# Mutating a minibinder against a Leucotheavirus JmjC protein

The starting design is a 70-residue minibinder that rests its second and third helices against a JmjC domain-containing protein from Leucotheavirus.

Target sequence: MFDPSQYVSWDDVDECLYRTDMKWELISPDGIKDEVPTFTSAWYGDYQETRYITHKIKKGYGFVITKYGRYNKRTNDLCREIENTLDVTSDLHIYGGHTGSHSFKPHKDETENIIIQVEGNTPWMVFDDEFNPQLNVTLYPGDAIFIPKGWYHQAKPSSTRLSMSIAMFDKSRITIDRDHLTLKPN

Starting design: SLEELAKRAKELVESGDLSDEEAKELKKEIKKEFKEWRKESDKGKKEEAVKELKAIAVIFKTIFYMAQRR

A model of the two together, with the target as the first chain:
Amino acid sequence: MFDPSQYVSWDDVDECLYRTDMKWELISPDGIKDEVPTFTSAWYGDYQETRYITHKIKKGYGFVITKYGRYNKRTNDLCREIENTLDVTSDLHIYGGHTGSHSFKPHKDETENIIIQVEGNTPWMVFDDEFNPQLNVTLYPGDAIFIPKGWYHQAKPSSTRLSMSIAMFDKSRITIDRDHLTLKPN
Amino acid sequence: SLEELAKRAKELVESGDLSDEEAKELKKEIKKEFKEWRKESDKGKKEEAVKELKAIAVIFKTIFYMAQRR
Repeated sequence: MFDPSQYVSWDDVDECLYRTDMKWELISPDGIKDEVPTFTSAWYGDYQETRYITHKIKKGYGFVITKYGRYNKRTNDLCREIENTLDVTSDLHIYGGHTGSHSFKPHKDETENIIIQVEGNTPWMVFDDEFNPQLNVTLYPGDAIFIPKGWYHQAKPSSTRLSMSIAMFDKSRITIDRDHLTLKPN
Repeated sequence: SLEELAKRAKELVESGDLSDEEAKELKKEIKKEFKEWRKESDKGKKEEAVKELKAIAVIFKTIFYMAQRR
């Protein structure tokens, strides 16, 4: 049985608040990307203000943690499995929010995306590349939905939820294989 | 087809008896069928591609299961 919480949990999201190299996006009540203030540090360079992020999320802003795939061995191994099976390159993004949270307006991506629900329920609308409705489904934990390249899509969350999105490109790019690396003793 | 592959993959996962060899063969079938689906999707046959979206989701869940059990 598949358990998506083994890859990403709220504990993993909280850990991102303490990293200076994470890239957060916030979604305003209007479904538009919010501007996140940055700090400049002599030690860490420029990084996003996590108290601002936390405050906004608690007030109902949705969030994305972009390009998370290599920050956790489990998500890295999942992305490798997908890449090796489907002959693609990939990365993983975390989507989430609390009760009353917002999501982006309908948009399209240059990537193929597979979306996996981790916690809570998220209604989805999927449109084709000409914006004709094709699918309306609610994802429950463990459910997934595939979004073809160039097709419009929108999440319509209303309660606390967490999901992963794996974006995929053709394997025309060269990628260094880092699967199964360890420094642990035998 | 993707639909037949998805049905078989789901049954194998739910049985809990997926061997390493069966997983390896299943991955080969997934790669082949998905490559074919992409070709048909790129030809602009959107109606045909949309029929298989649910099957594709099942195939990805199978990949997730195989990665998780390691």

Binder helix 2 runs past target T85 and L86 toward F146. Helix 3 covers hydrophobic strand residues, including target I114 and F146, and ends near the target's N-terminus. All structures and binding effects here are predictions from computer-modelled interfaces, not measurements. Each mutant is built from and compared with the baseline, the best design so far.

## 1. W37→T/F64→L/Q68→V

Binder W37 lies against target F146, F64 fills a hydrophobic patch including target I82 and I114, and Q68 hydrogen-bonds to the target's N-terminal segment. This mutant is expected to be a much weaker binder. T37 makes no lasting contact, L64 no longer reaches I82 or I114, and V68 touches only target Y7. Lost packing probably matters, though no single mutation can be blamed.

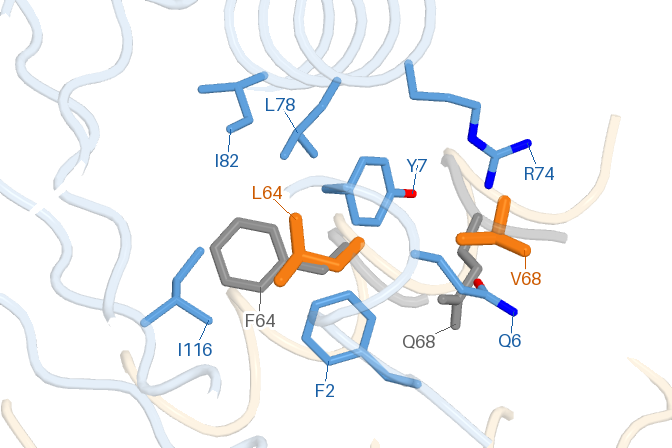
F64→L and Q68→V near target F2, Y7, L78 and I116, with old side chains gray, new ones orange and target residues blue. Only one of the repeated predictions is pictured each time, with dashes for its possible hydrogen bonds; the discussion ignores those that don't recur across predictions.

## 2. W37→E

Here only W37, which rests on target F146, changes. A large loss is predicted. Glutamate finds no stable partner, suggesting that a short, charged side chain cannot replace the indole's broad cover of an aromatic surface.

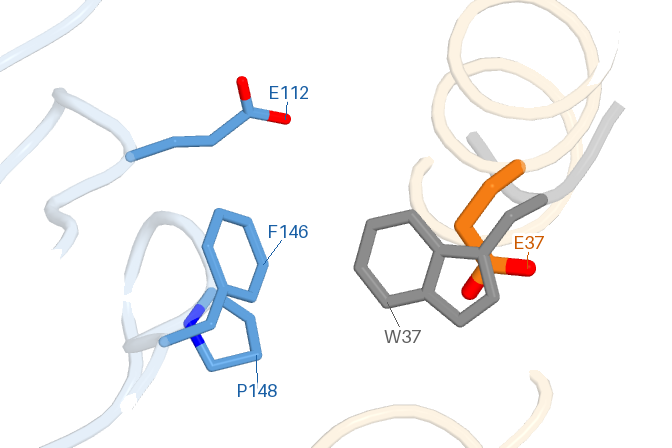
W37→E beside target E112, F146 and P148.

## 3. K31→R/D42→S/L53→F

Binder K31 touches target T85 and D87, D42 has no regular partner, and L53 meets target F146, P148 and W151. The combination is predicted to be neutral and is not kept. R31 adds a salt bridge to target D87 and a hydrogen bond to the target's N84 backbone, while F53 retains leucine's partners. The extra polar contacts bring no evident net benefit.

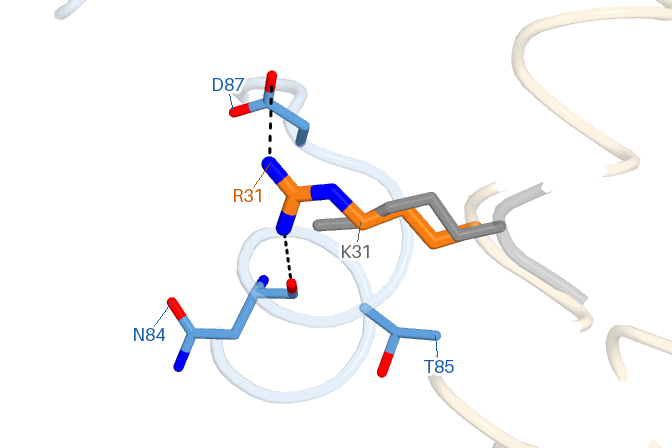
K31→R beside target N84, T85 and D87.

## 4. K31→F/I63→V/F64→Y

Binder K31 and I63 both touch target T85, while F64 sits among target L78, I82 and I116. These mutations are predicted to be severely damaging. The complex cannot be modelled reliably, so contacts offer no explanation. Burying tyrosine's hydroxyl in a hydrophobic patch is one possible cost.

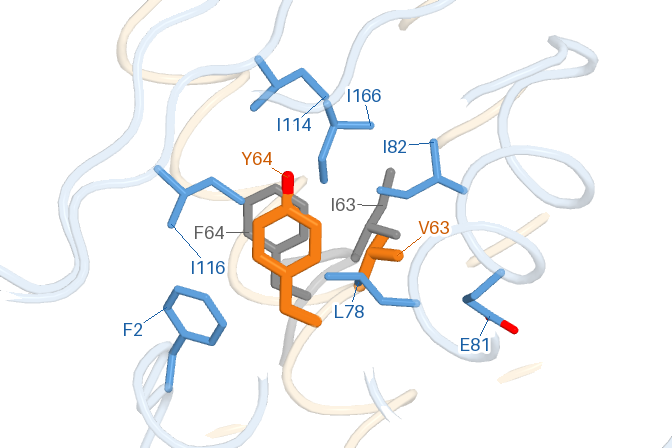
F64→Y and I63→V with target L78, E81, I82 and I116.

## 5. K27→A/R38→W/F60→V

Binder K27 and R38 form salt bridges with target E81 and E112, respectively, and F60 contacts target L86, I114, F146 and M168. A far weaker binder is expected. Both bridges disappear, and V60 reaches only I114. W38 spreads over target V88 and M168 through D170, apparently too little compensation.

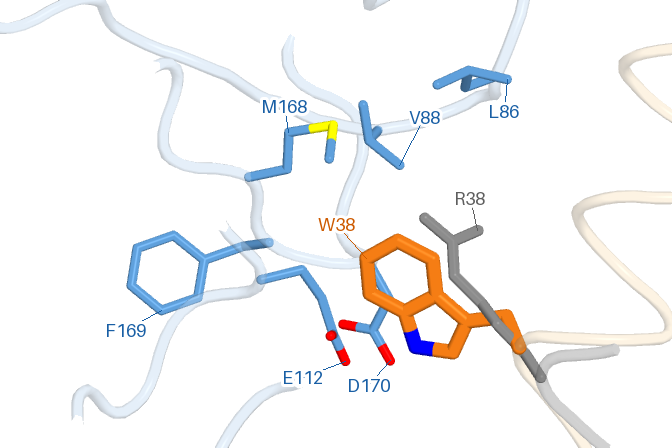
R38→W among target V88, E112, M168, F169 and D170.

## 6. I30→Q/F34→N/V50→Y

Binder I30 touches target T85, F34 spans target L86 and F146, and V50 meets target Q134. The result is a large predicted loss. The binder's placement becomes uncertain, leaving the cause open, but making two hydrophobic helix 2 residues polar could undermine its packing.

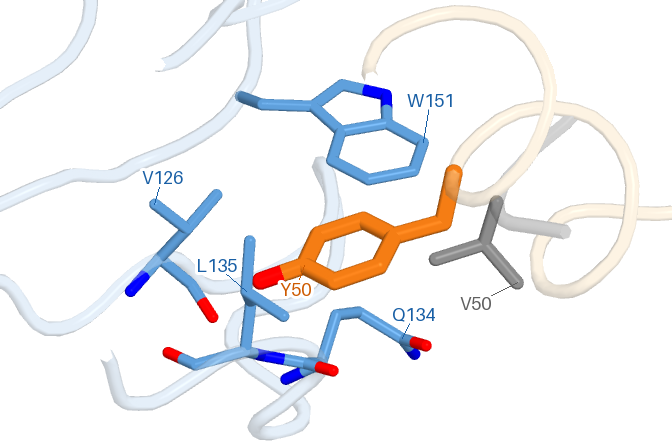
V50→Y, overlaid on the earlier design's pose, near target V126, Q134, L135 and W151.

## 7. Q68→L

Binder Q68 hydrogen-bonds to target Q6 and the backbone of target D3, and lies against target F2 and Y7. The mutation is predicted to be beneficial, and this mutant becomes the baseline. Leucine gives up those two bonds but contacts target F2, Q6 and Y7, keeping its own backbone bond to Y7. This partly aromatic site may suit leucine's nonpolar surface better than an amide, which must shed water to bind.

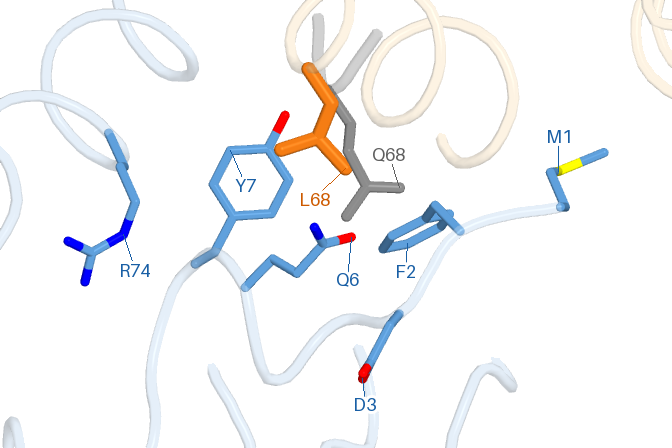
Q68→L near target F2, D3, Q6 and Y7.

## 8. R38→E/K46→I/K61→A

In the new baseline, R38 pairs with target E112 and D170, K46 pairs with target D129, and K61 hydrogen-bonds to the target's G142 backbone. The set is predicted to be strongly deleterious. Although I46 finds target D128, Q134 and W151, A61 disengages and E38 puts a negative charge beside E112. Removing positive charges from a binder facing acidic residues probably contributes.

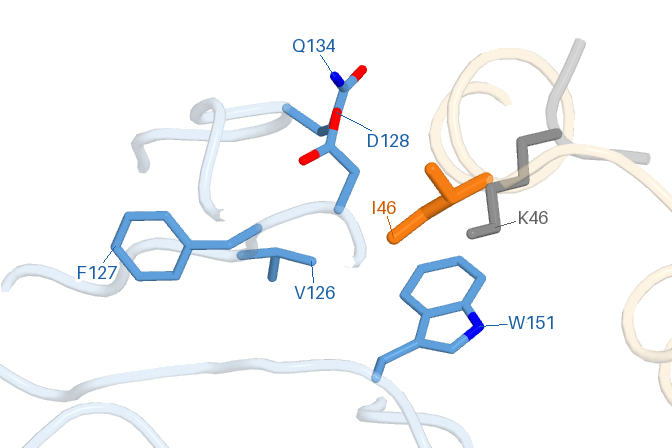
K46→I near target D128, Q134 and W151, with the old binder overlaid on the new pose.

## 9. D42→E/K46→S/I56→M

Binder D42 grazes target K149, K46 bridges to target D129, and I56 touches target F146. The mutations are predicted to be tolerated, without a gain, so the baseline stays. M56 keeps the F146 contact, while E42 and S46 have no consistent partners. Binder K45 takes over the D129 bridge, which may cushion the loss of K46.

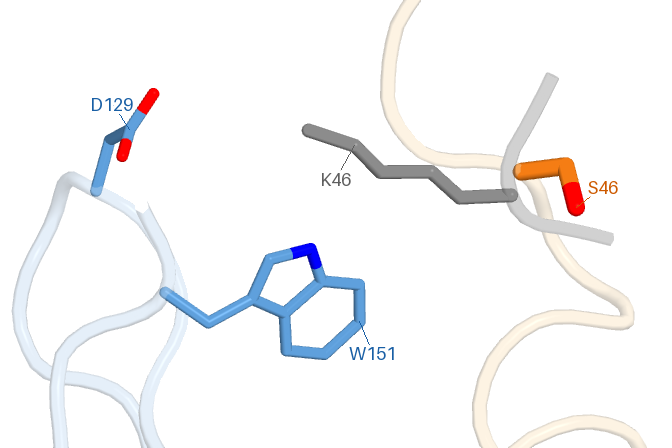
K46→S near target D129 and W151.

## 10. F60→Y

Binder F60 nestles among target I82, L86, I114, F146 and M168. Tyrosine is predicted to be neutral and is not adopted. It contacts the same residues, suggesting that the ring does the work and the hydroxyl can be accommodated.

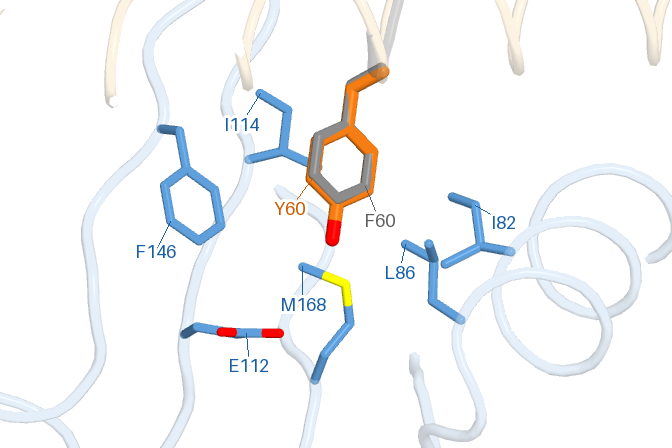
F60→Y among target I82, L86, I114, F146 and M168.

## 11. K31→R/W37→F/L53→A

Binder K31 touches target T85, while W37 and L53 both cover target F146 and P148. This mutant is expected to be a weaker binder. R31 hydrogen-bonds to the target backbone at N84 and T85, and F37 keeps tryptophan's partners, but A53 reaches only P148. Shrinking both hydrophobic side chains may leave this patch too thinly covered.

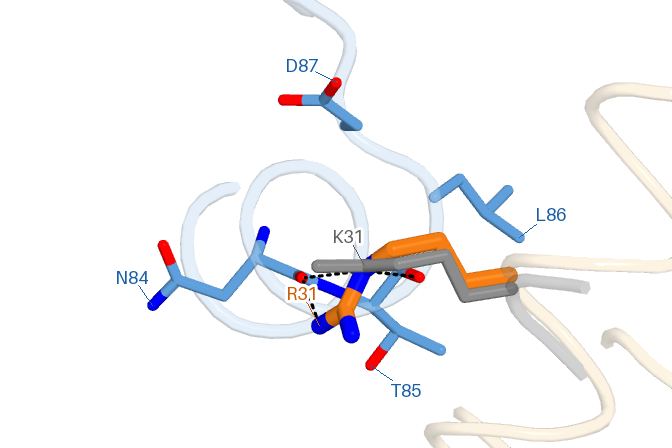
K31→R near target N84, T85, L86 and D87.

## 12. V50→L/A57→P/F64→W

Binder V50 touches target L135, A57 touches target A144, and F64 contacts target F2, L78, I116 and I166. Together the mutations give a predicted loss. L50 shifts to target Q134 and W151, and P57 extends its contacts to target I114, I145 and F146, but W64 loses F2 and I166. Proline may strain helix 3, or the larger ring may fit poorly.

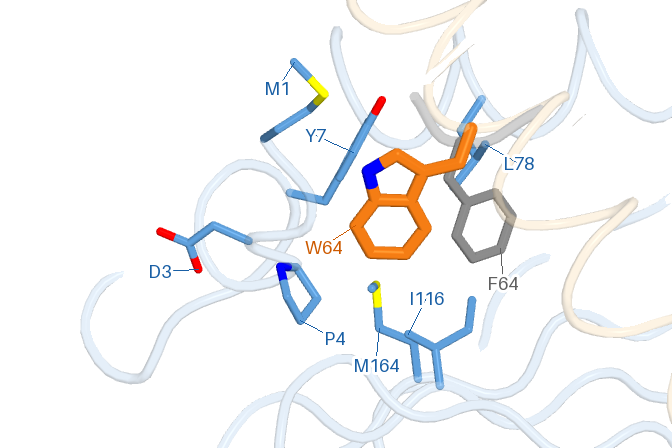
F64→W near target Y7, L78 and I116.

## 13. K31→R/K51→E/L53→A

Binder K31 rests on target T85, K51 has no persistent target contact, and L53 meets target F146, P148 and W151. The combination is predicted to be advantageous and becomes the baseline. R31 again bonds to the target's N84 and T85 backbone, A53 touches only P148, and binder K35 pairs with target D87.

Mutant 11 shares these features, so the difference presumably lies in keeping W37, adding E51, or both. The contacts cannot separate these possibilities.

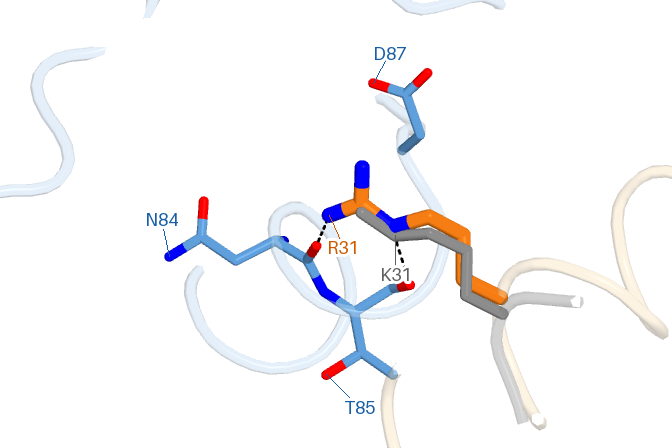
K31→R alongside target N84, T85 and D87.

## 14. R38→K/F60→Y/L68→I

Binder R38 bridges to target E112 and D170, F60 occupies the central hydrophobic patch, and L68 contacts target Q6 and Y7. These changes are predicted to be deleterious. K38 loses the D170 salt bridge, and I68 loses the Q6 contact and the backbone bond to Y7. Since F60→Y alone appears neutral on the previous baseline, lysine's smaller charged group or isoleucine's branching is the likelier cause.

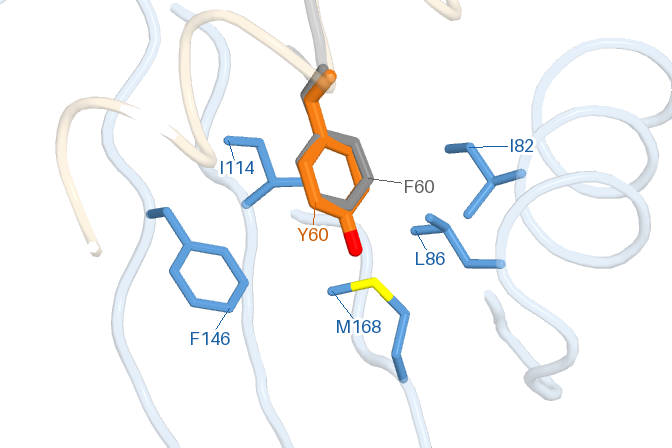
F60→Y surrounded by target I82, L86, I114, F146 and M168.

## 15. A57→Y

Binder A57 sits against the target strand at I145. The mutant is expected to be a much weaker binder. Tyrosine touches target A144 instead, and binder V50 loses target L135 and W151. The bulky ring probably wedges this stretch of helix away from the target.

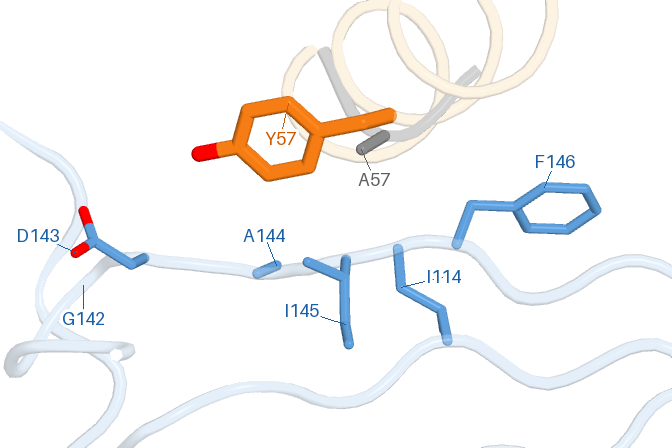
A57→Y near target I114, A144, I145 and F146.

## What this target wants from a binder

The best design is mutant 13, which carries K31→R/K51→E/L53→A/Q68→L and is expected to be a stronger binder than the starting design.

Final sequence: SLEELAKRAKELVESGDLSDEEAKELKKEIRKEFKEWRKESDKGKKEEAVEEAKAIAVIFKTIFYMALRR

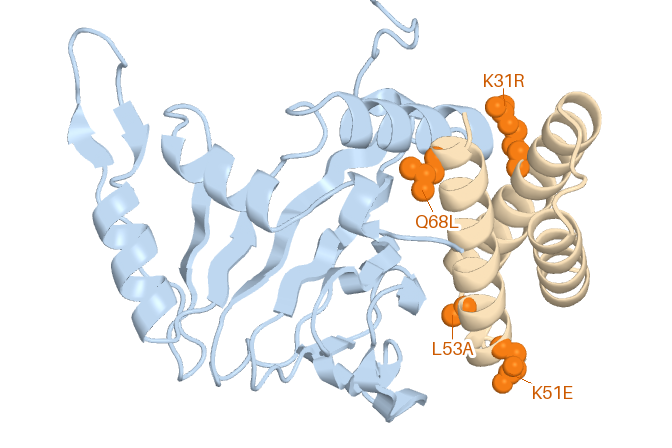
The final complex, with the target pale blue, the binder pale orange and side chains that differ from the start as orange spheres.

The predictions favor an aromatic binder face, with F34, W37 and F60 around target F146, and F64 against target L78 and I116. Tryptophan at 37 has direct support, and position 60 accepts phenylalanine or tyrosine. The case for F34 and F64 rests on contacts and combined mutations. Binder position 68 favors leucine against target Y7, and 57 appears to need a small side chain.

Around this core, the models favor positive binder residues facing target acids, notably R38 near E112 and D170, and K27 near E81. Binder R31, E51 and A53 are supported only as a set, while K46 appears replaceable.

The predictions argue against glutamate at binder position 37 and tyrosine at 57. More tentatively, they disfavor polar residues at 30 and 34, a negative charge at 38, proline at 57, a small side chain at 60, replacing F64, and valine or isoleucine at 68.